# A minibinder against a 4Fe-4S dicluster protein

A histidine, perched in a loop just after a cysteine, marks this site on a 4Fe-4S dicluster domain-containing protein from Ignisphaera aggregans. Nearby helices and loops add small nonpolar side chains and scattered charges.

Target sequence: MVKKIFIDIAKCIGCHACEIACEETHGKSYISVYEVTDFLTIPLKCMHCEKAPCIRVCPTRAMRRADGIVVVDDARCIGCTSCISVCPFGAPELNMKGIIEKCDQCRMRTMKGLLPACVAVCPTGALVFMEEEEFTKLRRLNVVKELSEKLVAYQ

Starting binder, 65 residues: QIRRLKRMIKLLEGVLAEAERMYDEYPDDEPKNDYYRLTIIAATRTIKRLKIKLAKAELEEALHN

Structure prediction before any mutation:
Amino acid sequence: MVKKIFIDIAKCIGCHACEIACEETHGKSYISVYEVTDFLTIPLKCMHCEKAPCIRVCPTRAMRRADGIVVVDDARCIGCTSCISVCPFGAPELNMKGIIEKCDQCRMRTMKGLLPACVAVCPTGALVFMEEEEFTKLRRLNVVKELSEKLVAYQ
Amino acid sequence: QIRRLKRMIKLLEGVLAEAERMYDEYPDDEPKNDYYRLTIIAATRTIKRLKIKLAKAELEEALHN
């Protein structure tokens, strides 16, 4: 099955390394880390949604799915910004040429068998590159570990 | 916050060391070396920024005491 970048927010420590790695790879960062509190930091990026509202709203079909990721066809994009309005993660941006850009899941790196830049630099595993089913299993194990630590602390 | 910054730096130093080892293991594979080189750059820049934040936080703590 197709691998995607998933975010385990509980593991994010707010170091911002993923932003720097994305900037070094693409010239601009398409992931943003928001420090809501000292204990809650949220990385946001395009999640390459299965039921992508950005694809549904795109009047020229510039926004489309290819190989399990959501891509922008620059030649078809008219810069209408409808995709920005509907994205639940605020991921698409209008560039200086009036064309939408966003995270491409580091396609050039993954085609060579390497990790996406943001995943590679993440020190805690908050960003992971895996199949959806594997991420579900990983999240469940992390929840069990957290609950077990709380129960031991009460002793 | 000083403890948190120290933890971030230590974890990123591990990422950097792994990327440097992988970079050294592929001397004739320029595309892979270039990809690990990008990871090295990003980790190094992040560690530098965190060390500046840590030094400022340690100074503030020392002045407060």

All structures and all effects of sequence changes here are computed predictions, not measurements. Every swap is in the binder, and each mutant is compared with the parent sequence, the best design up to that point.

## Along the binder's two helices

In the first helix, Met8 lies against the target's Ile13, Gly14 and Cys15. Hypothetically, would M8F make binding worse or better?

Prediction: Neither. The phenylalanine keeps only the Ile13 contact, which suggests that covering the rest of this loop from here is optional.

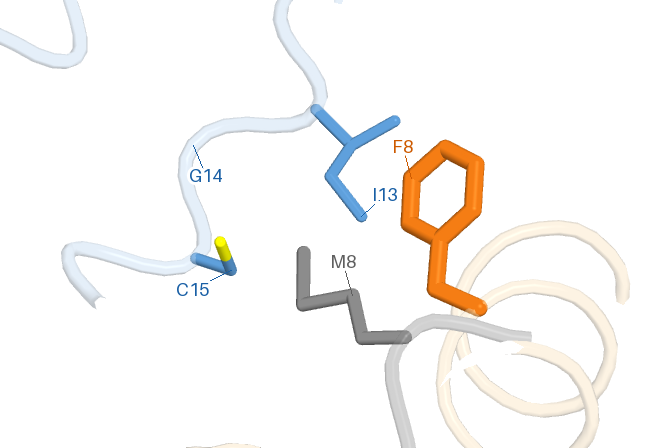
M8F beside the target's Ile13, Gly14 and Cys15, with the old side chain gray, the new one orange and target residues blue. Each close-up shows one of several predicted models, with close polar atoms joined by dashes; the text follows the consensus of the predictions, so the two can differ.

In the second helix, Lys32 grazes the target's Leu114, and Arg49 rests on its Ile20. Do K32R and R49Y together compromise predicted binding?

Prediction: No, they match the parent sequence. Arg32 finds no lasting partner, and Tyr49 only skims the target's Cys15 and His16. Both positions seem peripheral.

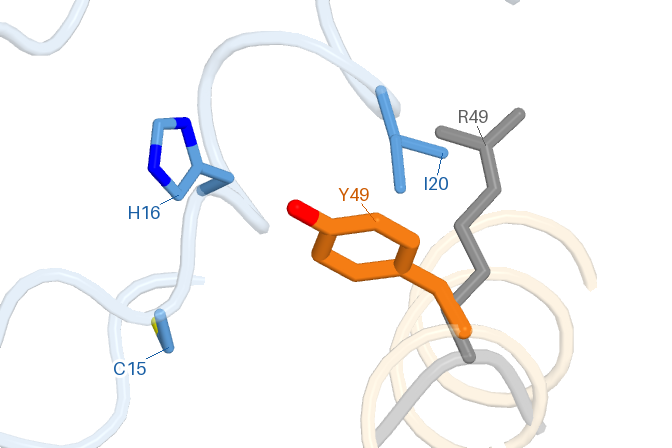
R49Y with the target's Cys15, His16 and Ile20.

Pro31, early in the second helix, just reaches the target's Lys112. Is the P31K mutant expected to bind worse?

Prediction: No, far better, and it becomes the parent sequence. Lys31 lies along the target's Gly113 and Leu114. Its long hydrocarbon stem probably covers loop surface beyond the reach of proline's compact ring.

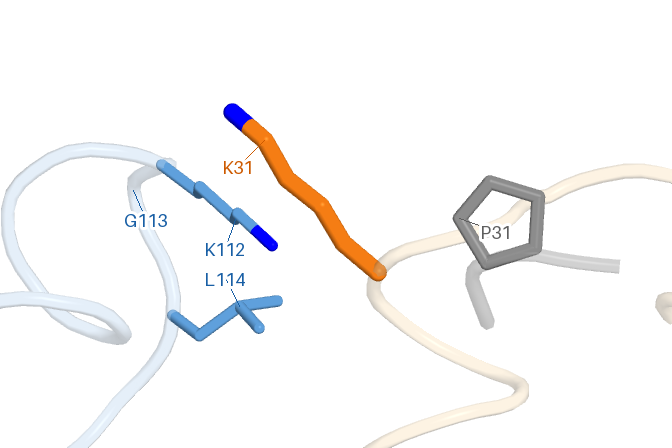
P31K with the target's Lys112, Gly113 and Leu114, the old binder laid onto the new pose.

## The middle of the second helix

Thr39 brushes the target's Ala120 and Val121, while Thr46 sits on its Cys15 and Ala17. Do T39I and T46V bring about stronger predicted binding?

Prediction: Yes, binding strengthens, and both swaps are kept. Ile39 settles against Val121, and Val46 retains threonine's partners. Trading hydroxyls for hydrocarbon plausibly suits these nonpolar patches, though neither swap can be credited alone.

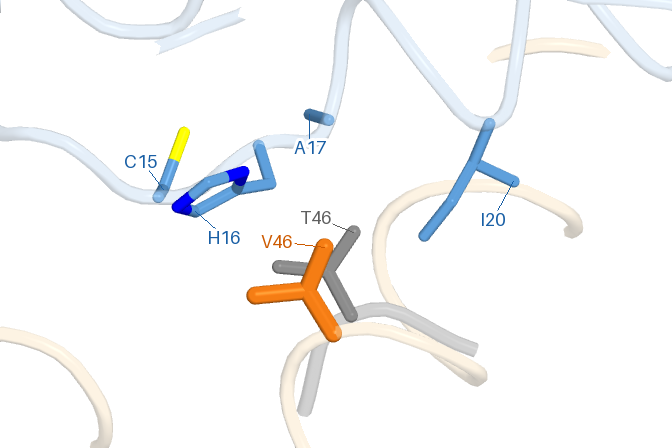
T46V with the target's Cys15, His16, Ala17 and Ile20.

Lys31 leans on the target's Leu114, Arg37 forms a salt bridge with its Glu24, and Val46 covers its Cys15 and Ala17. Would K31H, R37Y and V46E hypothetically weaken binding or strengthen it?

Prediction: They weaken it greatly. His31 still meets the loop and hydrogen-bonds to the target's Lys112 backbone, but Tyr37 cannot replace the salt bridge, and Glu46 shifts from Ala17 toward His16. The lost charge pair and a carboxylate on a nonpolar patch are both plausible costs.

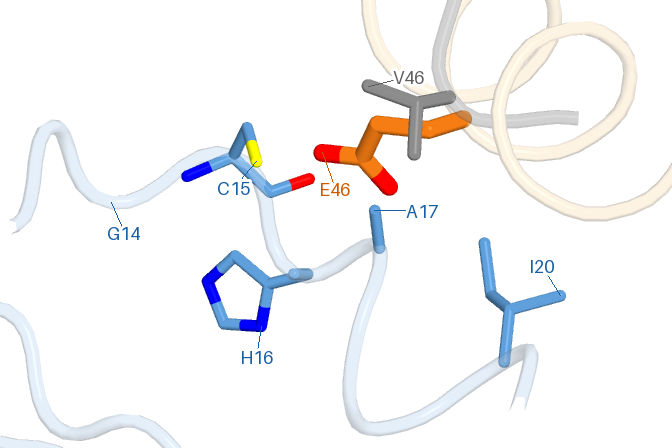
V46E with the target's Gly14, Cys15, His16, Ala17 and Ile20.

Leu38 nestles against the target's Ala117. Does L38V compromise predicted binding?

Prediction: Yes, severely. The shorter valine leaves Ala117 for the target's Ala21 and Glu24, and the binder's Asp34 loses its salt bridge to the target's Arg109. Leucine's reach apparently helps seat the helix.

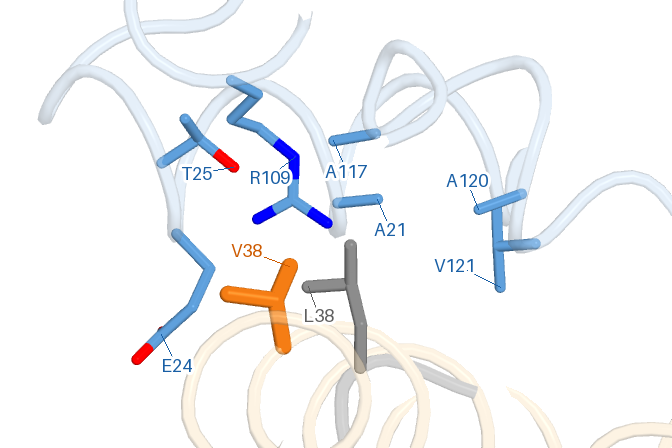
L38V amid the target's Ala21, Glu24, Arg109 and Ala117.

With the same leucine on the target's Ala117 as the starting point, is the L38F mutant expected to bind worse?

Prediction: Yes, far worse. Phe38 reaches Ala117 and also the target's Ala21 and Glu24, but the binder's Lys31 slips off the target's Leu114, and its Arg37 loses the bridge to Glu24. Since smaller and larger hydrophobic residues both lose, shape probably matters here.

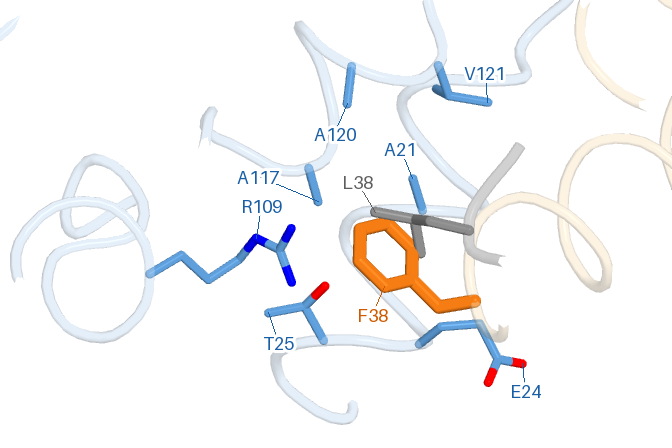
L38F amid the target's Ala21, Glu24 and Ala117.

Leu11 skims the target's Ile13, Pro123 and Thr124, Tyr35 rests on its Leu115 and Ala120, and Leu38 meets its Ala117. Do L11V, Y35W and L38Q yield stronger predicted binding?

Prediction: No, binding weakens sharply. The mutant cannot be placed reliably, so its contacts are unknown. Losing Leu38 could be enough, given the single swaps there.

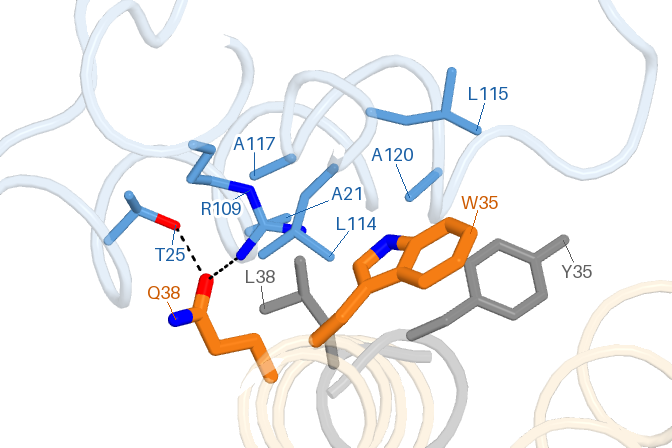
L38Q and Y35W with the target's Leu114, Leu115, Ala117 and Ala120.

## The binder's tip and the flanks of the site

Gln1 grazes the target's Asp38, and Tyr35 covers its Leu115 and Ala120. Arg49 now hydrogen-bonds to the target's Cys15 backbone and leans on its His16. Hypothetically, would Q1M, Y35H and R49Q hurt binding or help it?

Prediction: Neither. Met1 stays marginal, His35 keeps Ala120, and Gln49 merely brushes the target's Ile20. The arginine's hydrogen bond looks dispensable.

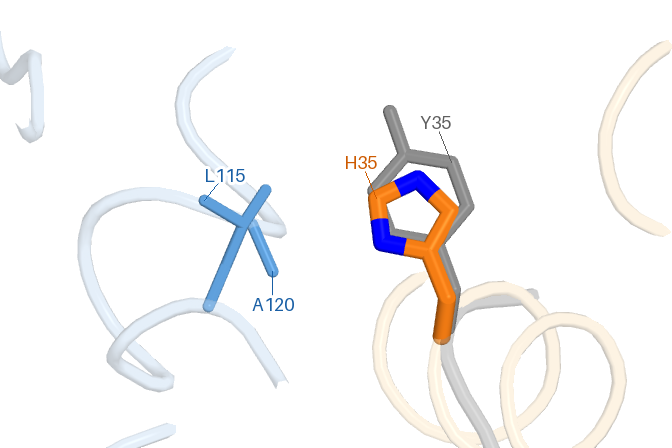
Y35H with the target's Leu115 and Ala120.

Arg4 hydrogen-bonds to the backbone of the target's Asp38, Leu38 sits on its Ala117, and Arg49 engages its Cys15 and His16. Do R4K, L38A and R49Q compromise predicted binding?

Prediction: Yes, heavily. Lys4 loses the hydrogen bond, Ala38 hardly reaches the target's Thr25, and Gln49 has no steady partner. The salt bridges from the binder's Asp34 and Arg37 also vanish. R49Q was tolerated before, so truncating the leucine is a likelier cause, perhaps with R4K.

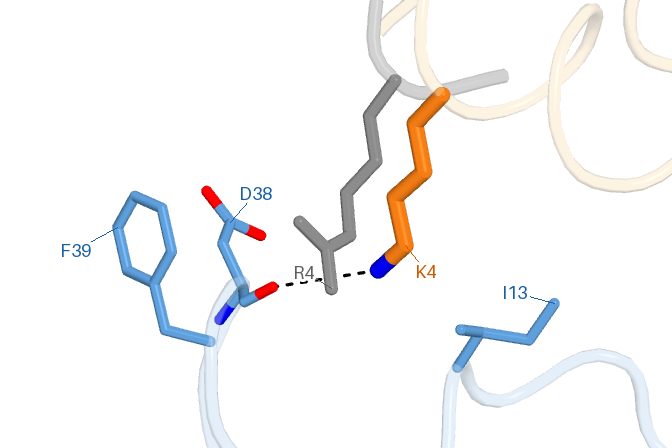
R4K with the target's Ile13, Asp38 and Phe39.

Gln1 lies at the edge of the target's Asp38, Tyr35 on its Leu115 and Ala120, and Val46 on its Cys15 and Ala17. Is a mutant with Q1H, Y35Q and V46M expected to bind worse?

Prediction: Yes, worse. His1 remains peripheral, and Gln35 hydrogen-bonds to the Ala120 backbone but leaves Leu115. Met46 trades Ala17 for the target's His16 and Ile20. A long side chain may fit that spot poorly, though the lost aromatic ring could also matter.

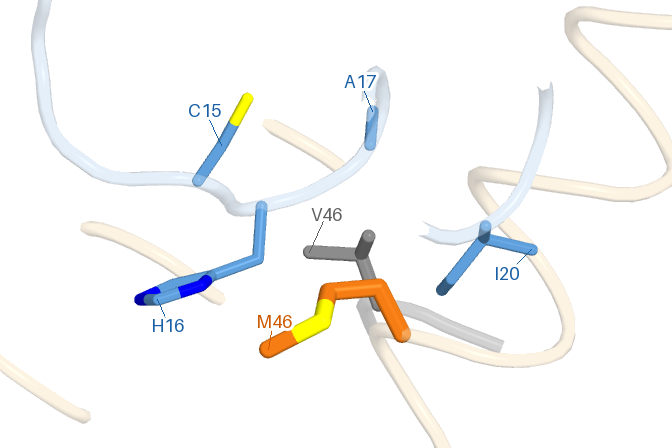
V46M with the target's Cys15, His16, Ala17 and Ile20.

Gln1 brushes the target's Asp38, Met8 touches its Ile13 and Cys15, and Leu38 meets its Ala117. Do Q1N, M8R and L38K bring about stronger predicted binding?

Prediction: No, much weaker binding, in a different pose. Asn1 grazes the target's Phe39, Arg8 hydrogen-bonds to the backbone of its Cys12, Asp38 and Phe39, and Lys38 moves to its Ile20. A charge in leucine's nonpolar seat may be what displaces the binder.

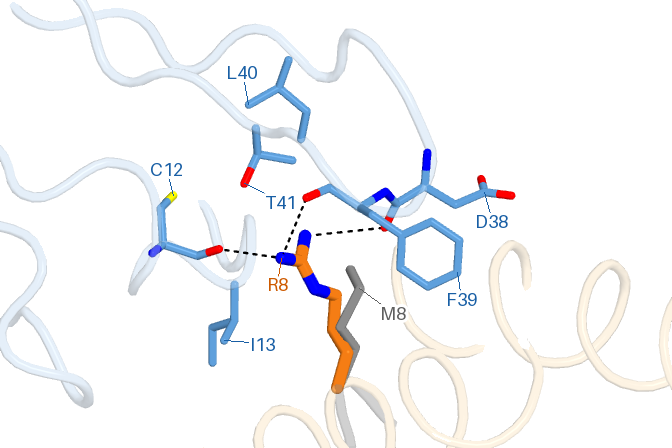
M8R with the target's Cys12, Ile13, Asp38 and Phe39, the old binder laid onto the new pose.

## Around the target's Pro123 and Glu24

Leu12 rests on the target's Pro123, Leu38 on its Ala117, and Ile41 on its Glu24. Would L12Y, L38S and I41S hypothetically make binding worse or better?

Prediction: Much worse, with no dependable pose. The two serines strip hydrophobic bulk from the second helix, which probably loosens its fit.

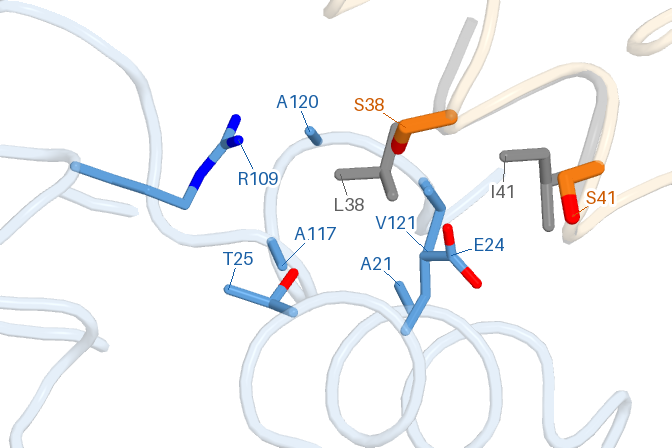
L38S and I41S near the target's Ala21, Glu24 and Ala117, the mutant laid onto the earlier design's pose.

Val15 only skims the target's Pro123, Glu30 has no steady partner, and Arg49 engages the target's Cys15 and His16. Do V15R, E30Y and R49N compromise predicted binding?

Prediction: No, they improve it, and this mutant becomes the parent sequence. Arg15 lies on Pro123 and hydrogen-bonds to the backbone of the target's Ala120 and Cys122. Tyr30 covers the target's Leu114, while Asn49 lets go. Arginine suits exposed carbonyls and a ring suits leucine, so either could supply the gain.

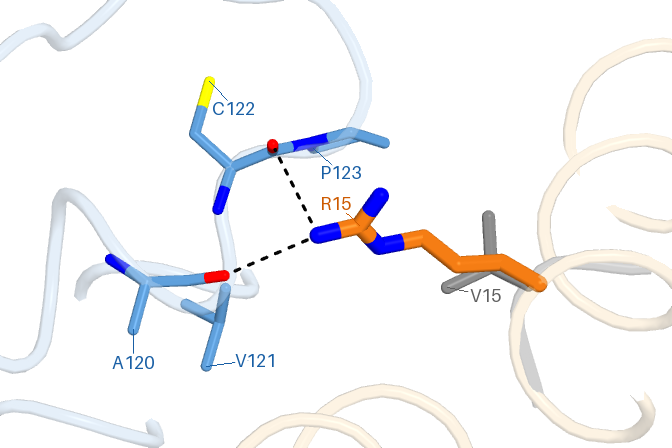
V15R with the target's Ala120, Val121, Cys122 and Pro123.

Asp34 pairs with the target's Arg109 and touches its Leu114. Ile41 leans on the target's Glu24, and Val46 on its Cys15 and Ala17. Is a mutant with D34E, I41S and V46F expected to bind worse?

Prediction: Yes, far worse, and no reliable placement emerges. A longer acid, lost packing or an oversized ring could each be responsible.

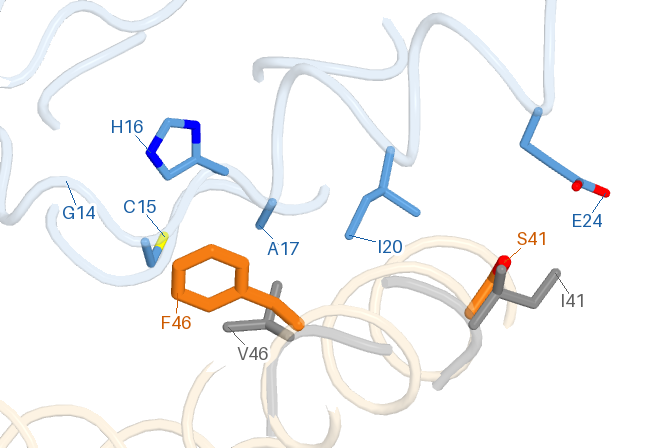
V46F and I41S near the target's Cys15, Ala17, Ile20 and Glu24, the mutant laid onto the earlier design's pose.

Gln1 still grazes the target's Asp38, and Tyr35 covers its Leu115 and Ala120. Do Q1M and Y35H strengthen predicted binding?

Prediction: No, binding matches the parent sequence. Met1 hardly engages, and His35 holds only Ala120, so a smaller ring seems sufficient.

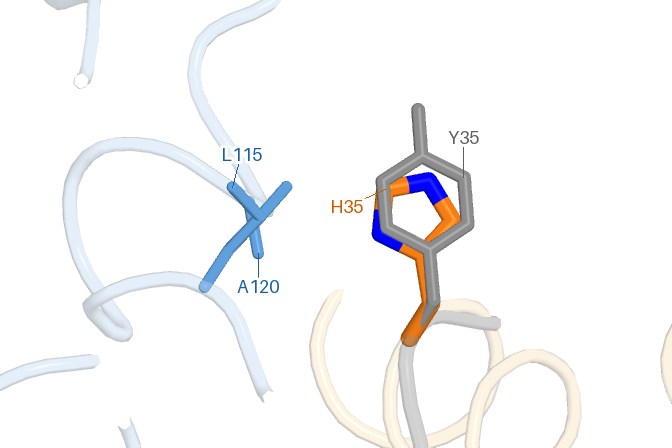
Y35H beside the target's Leu115 and Ala120.

Leu12 sits on the target's Pro123, and Gln1 brushes its Asp38. Hypothetically, would Q1M with L12F make binding worse or better?

Prediction: Neither. Met1 changes little, while Phe12 adds the target's Cys15 and Ala17. The binder's Arg15 trades its backbone bonds to the target's Ala120 and Cys122 for bonding to Val121, perhaps offsetting the extra packing.

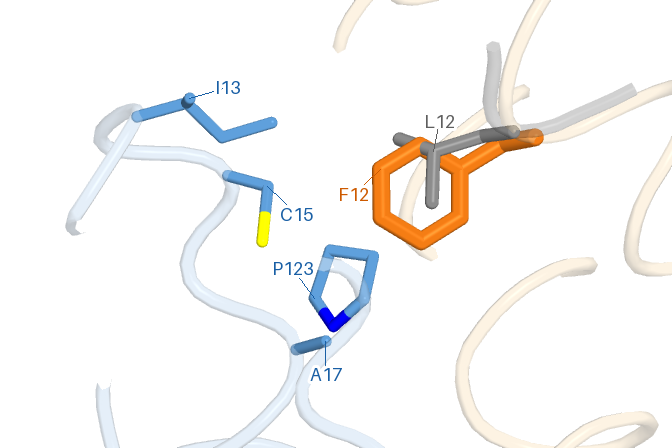
L12F with the target's Ile13, Cys15, Ala17 and Pro123.

Leu12 touches the target's Pro123, Asp34 its Arg109 and Leu114, and Ile39 its Val121. Do L12F, D34Y and I39K compromise predicted binding?

Prediction: Yes, greatly. Phe12 packs as in the previous mutant, where it was tolerated. Tyr34 keeps Leu114 but forfeits the salt bridge, Lys39 hardly meets Val121, and the binder's Tyr30 loses Leu114. The swaps at positions 34 and 39 are the likelier causes.

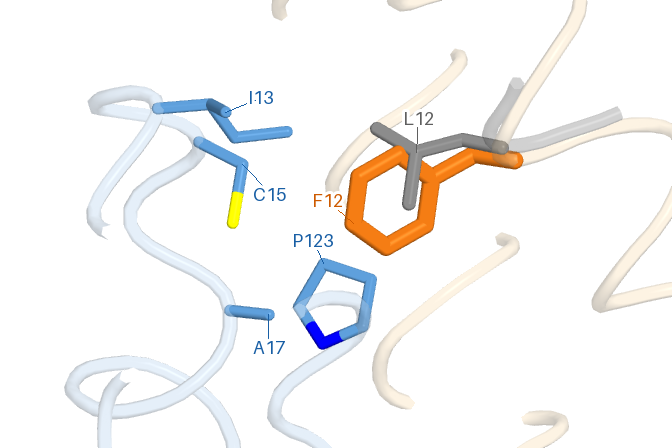
L12F beside the target's Ile13, Cys15, Ala17 and Pro123.

## What this target wants

The best design carries V15R, E30Y, P31K, T39I, T46V and R49N. It has a confidently modelled interface and is predicted to bind far better than the starting binder.

Final sequence: QIRRLKRMIKLLEGRLAEAERMYDEYPDDYKKNDYYRLIIIAATRVIKNLKIKLAKAELEEALHN

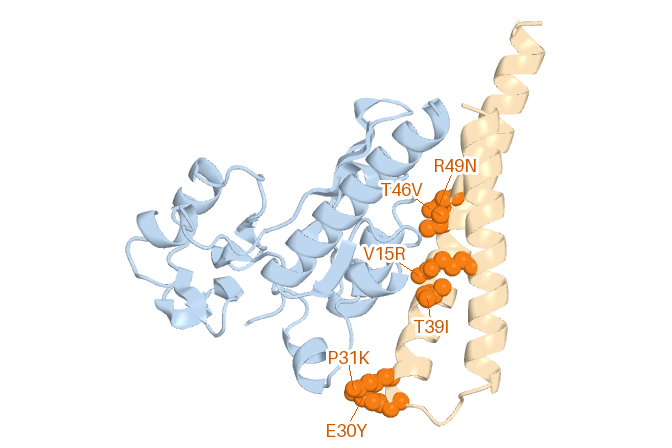
The final complex, with the target pale blue, the binder pale orange and the side chains changed from the start as orange spheres.

The predictions favor leucine at binder position 38, against the target's Ala117. Every mutant replacing it fares far worse, including the single swaps to valine and phenylalanine. They also favor lysine over proline at position 31, along the target's Gly113 and Leu114.

Evidence from combined swaps supports isoleucine at binder position 39 on the target's Val121, and compact valine at 46 on its Cys15 and Ala17. It likewise supports binder Arg15 on the backbone near the target's Pro123, and binder Tyr30 on its Leu114. The binder's Asp34 and Arg37 appear worth keeping for their salt bridges to the target's Arg109 and Glu24, as do its Arg4 and Ile41.

Binder positions 1, 32 and 49 look permissive, while 8 and 12 accept phenylalanine and 35 accepts histidine. The predictions discourage reshaping Leu38, putting charge at 39 or 46, enlarging 46, and giving up the central salt bridges.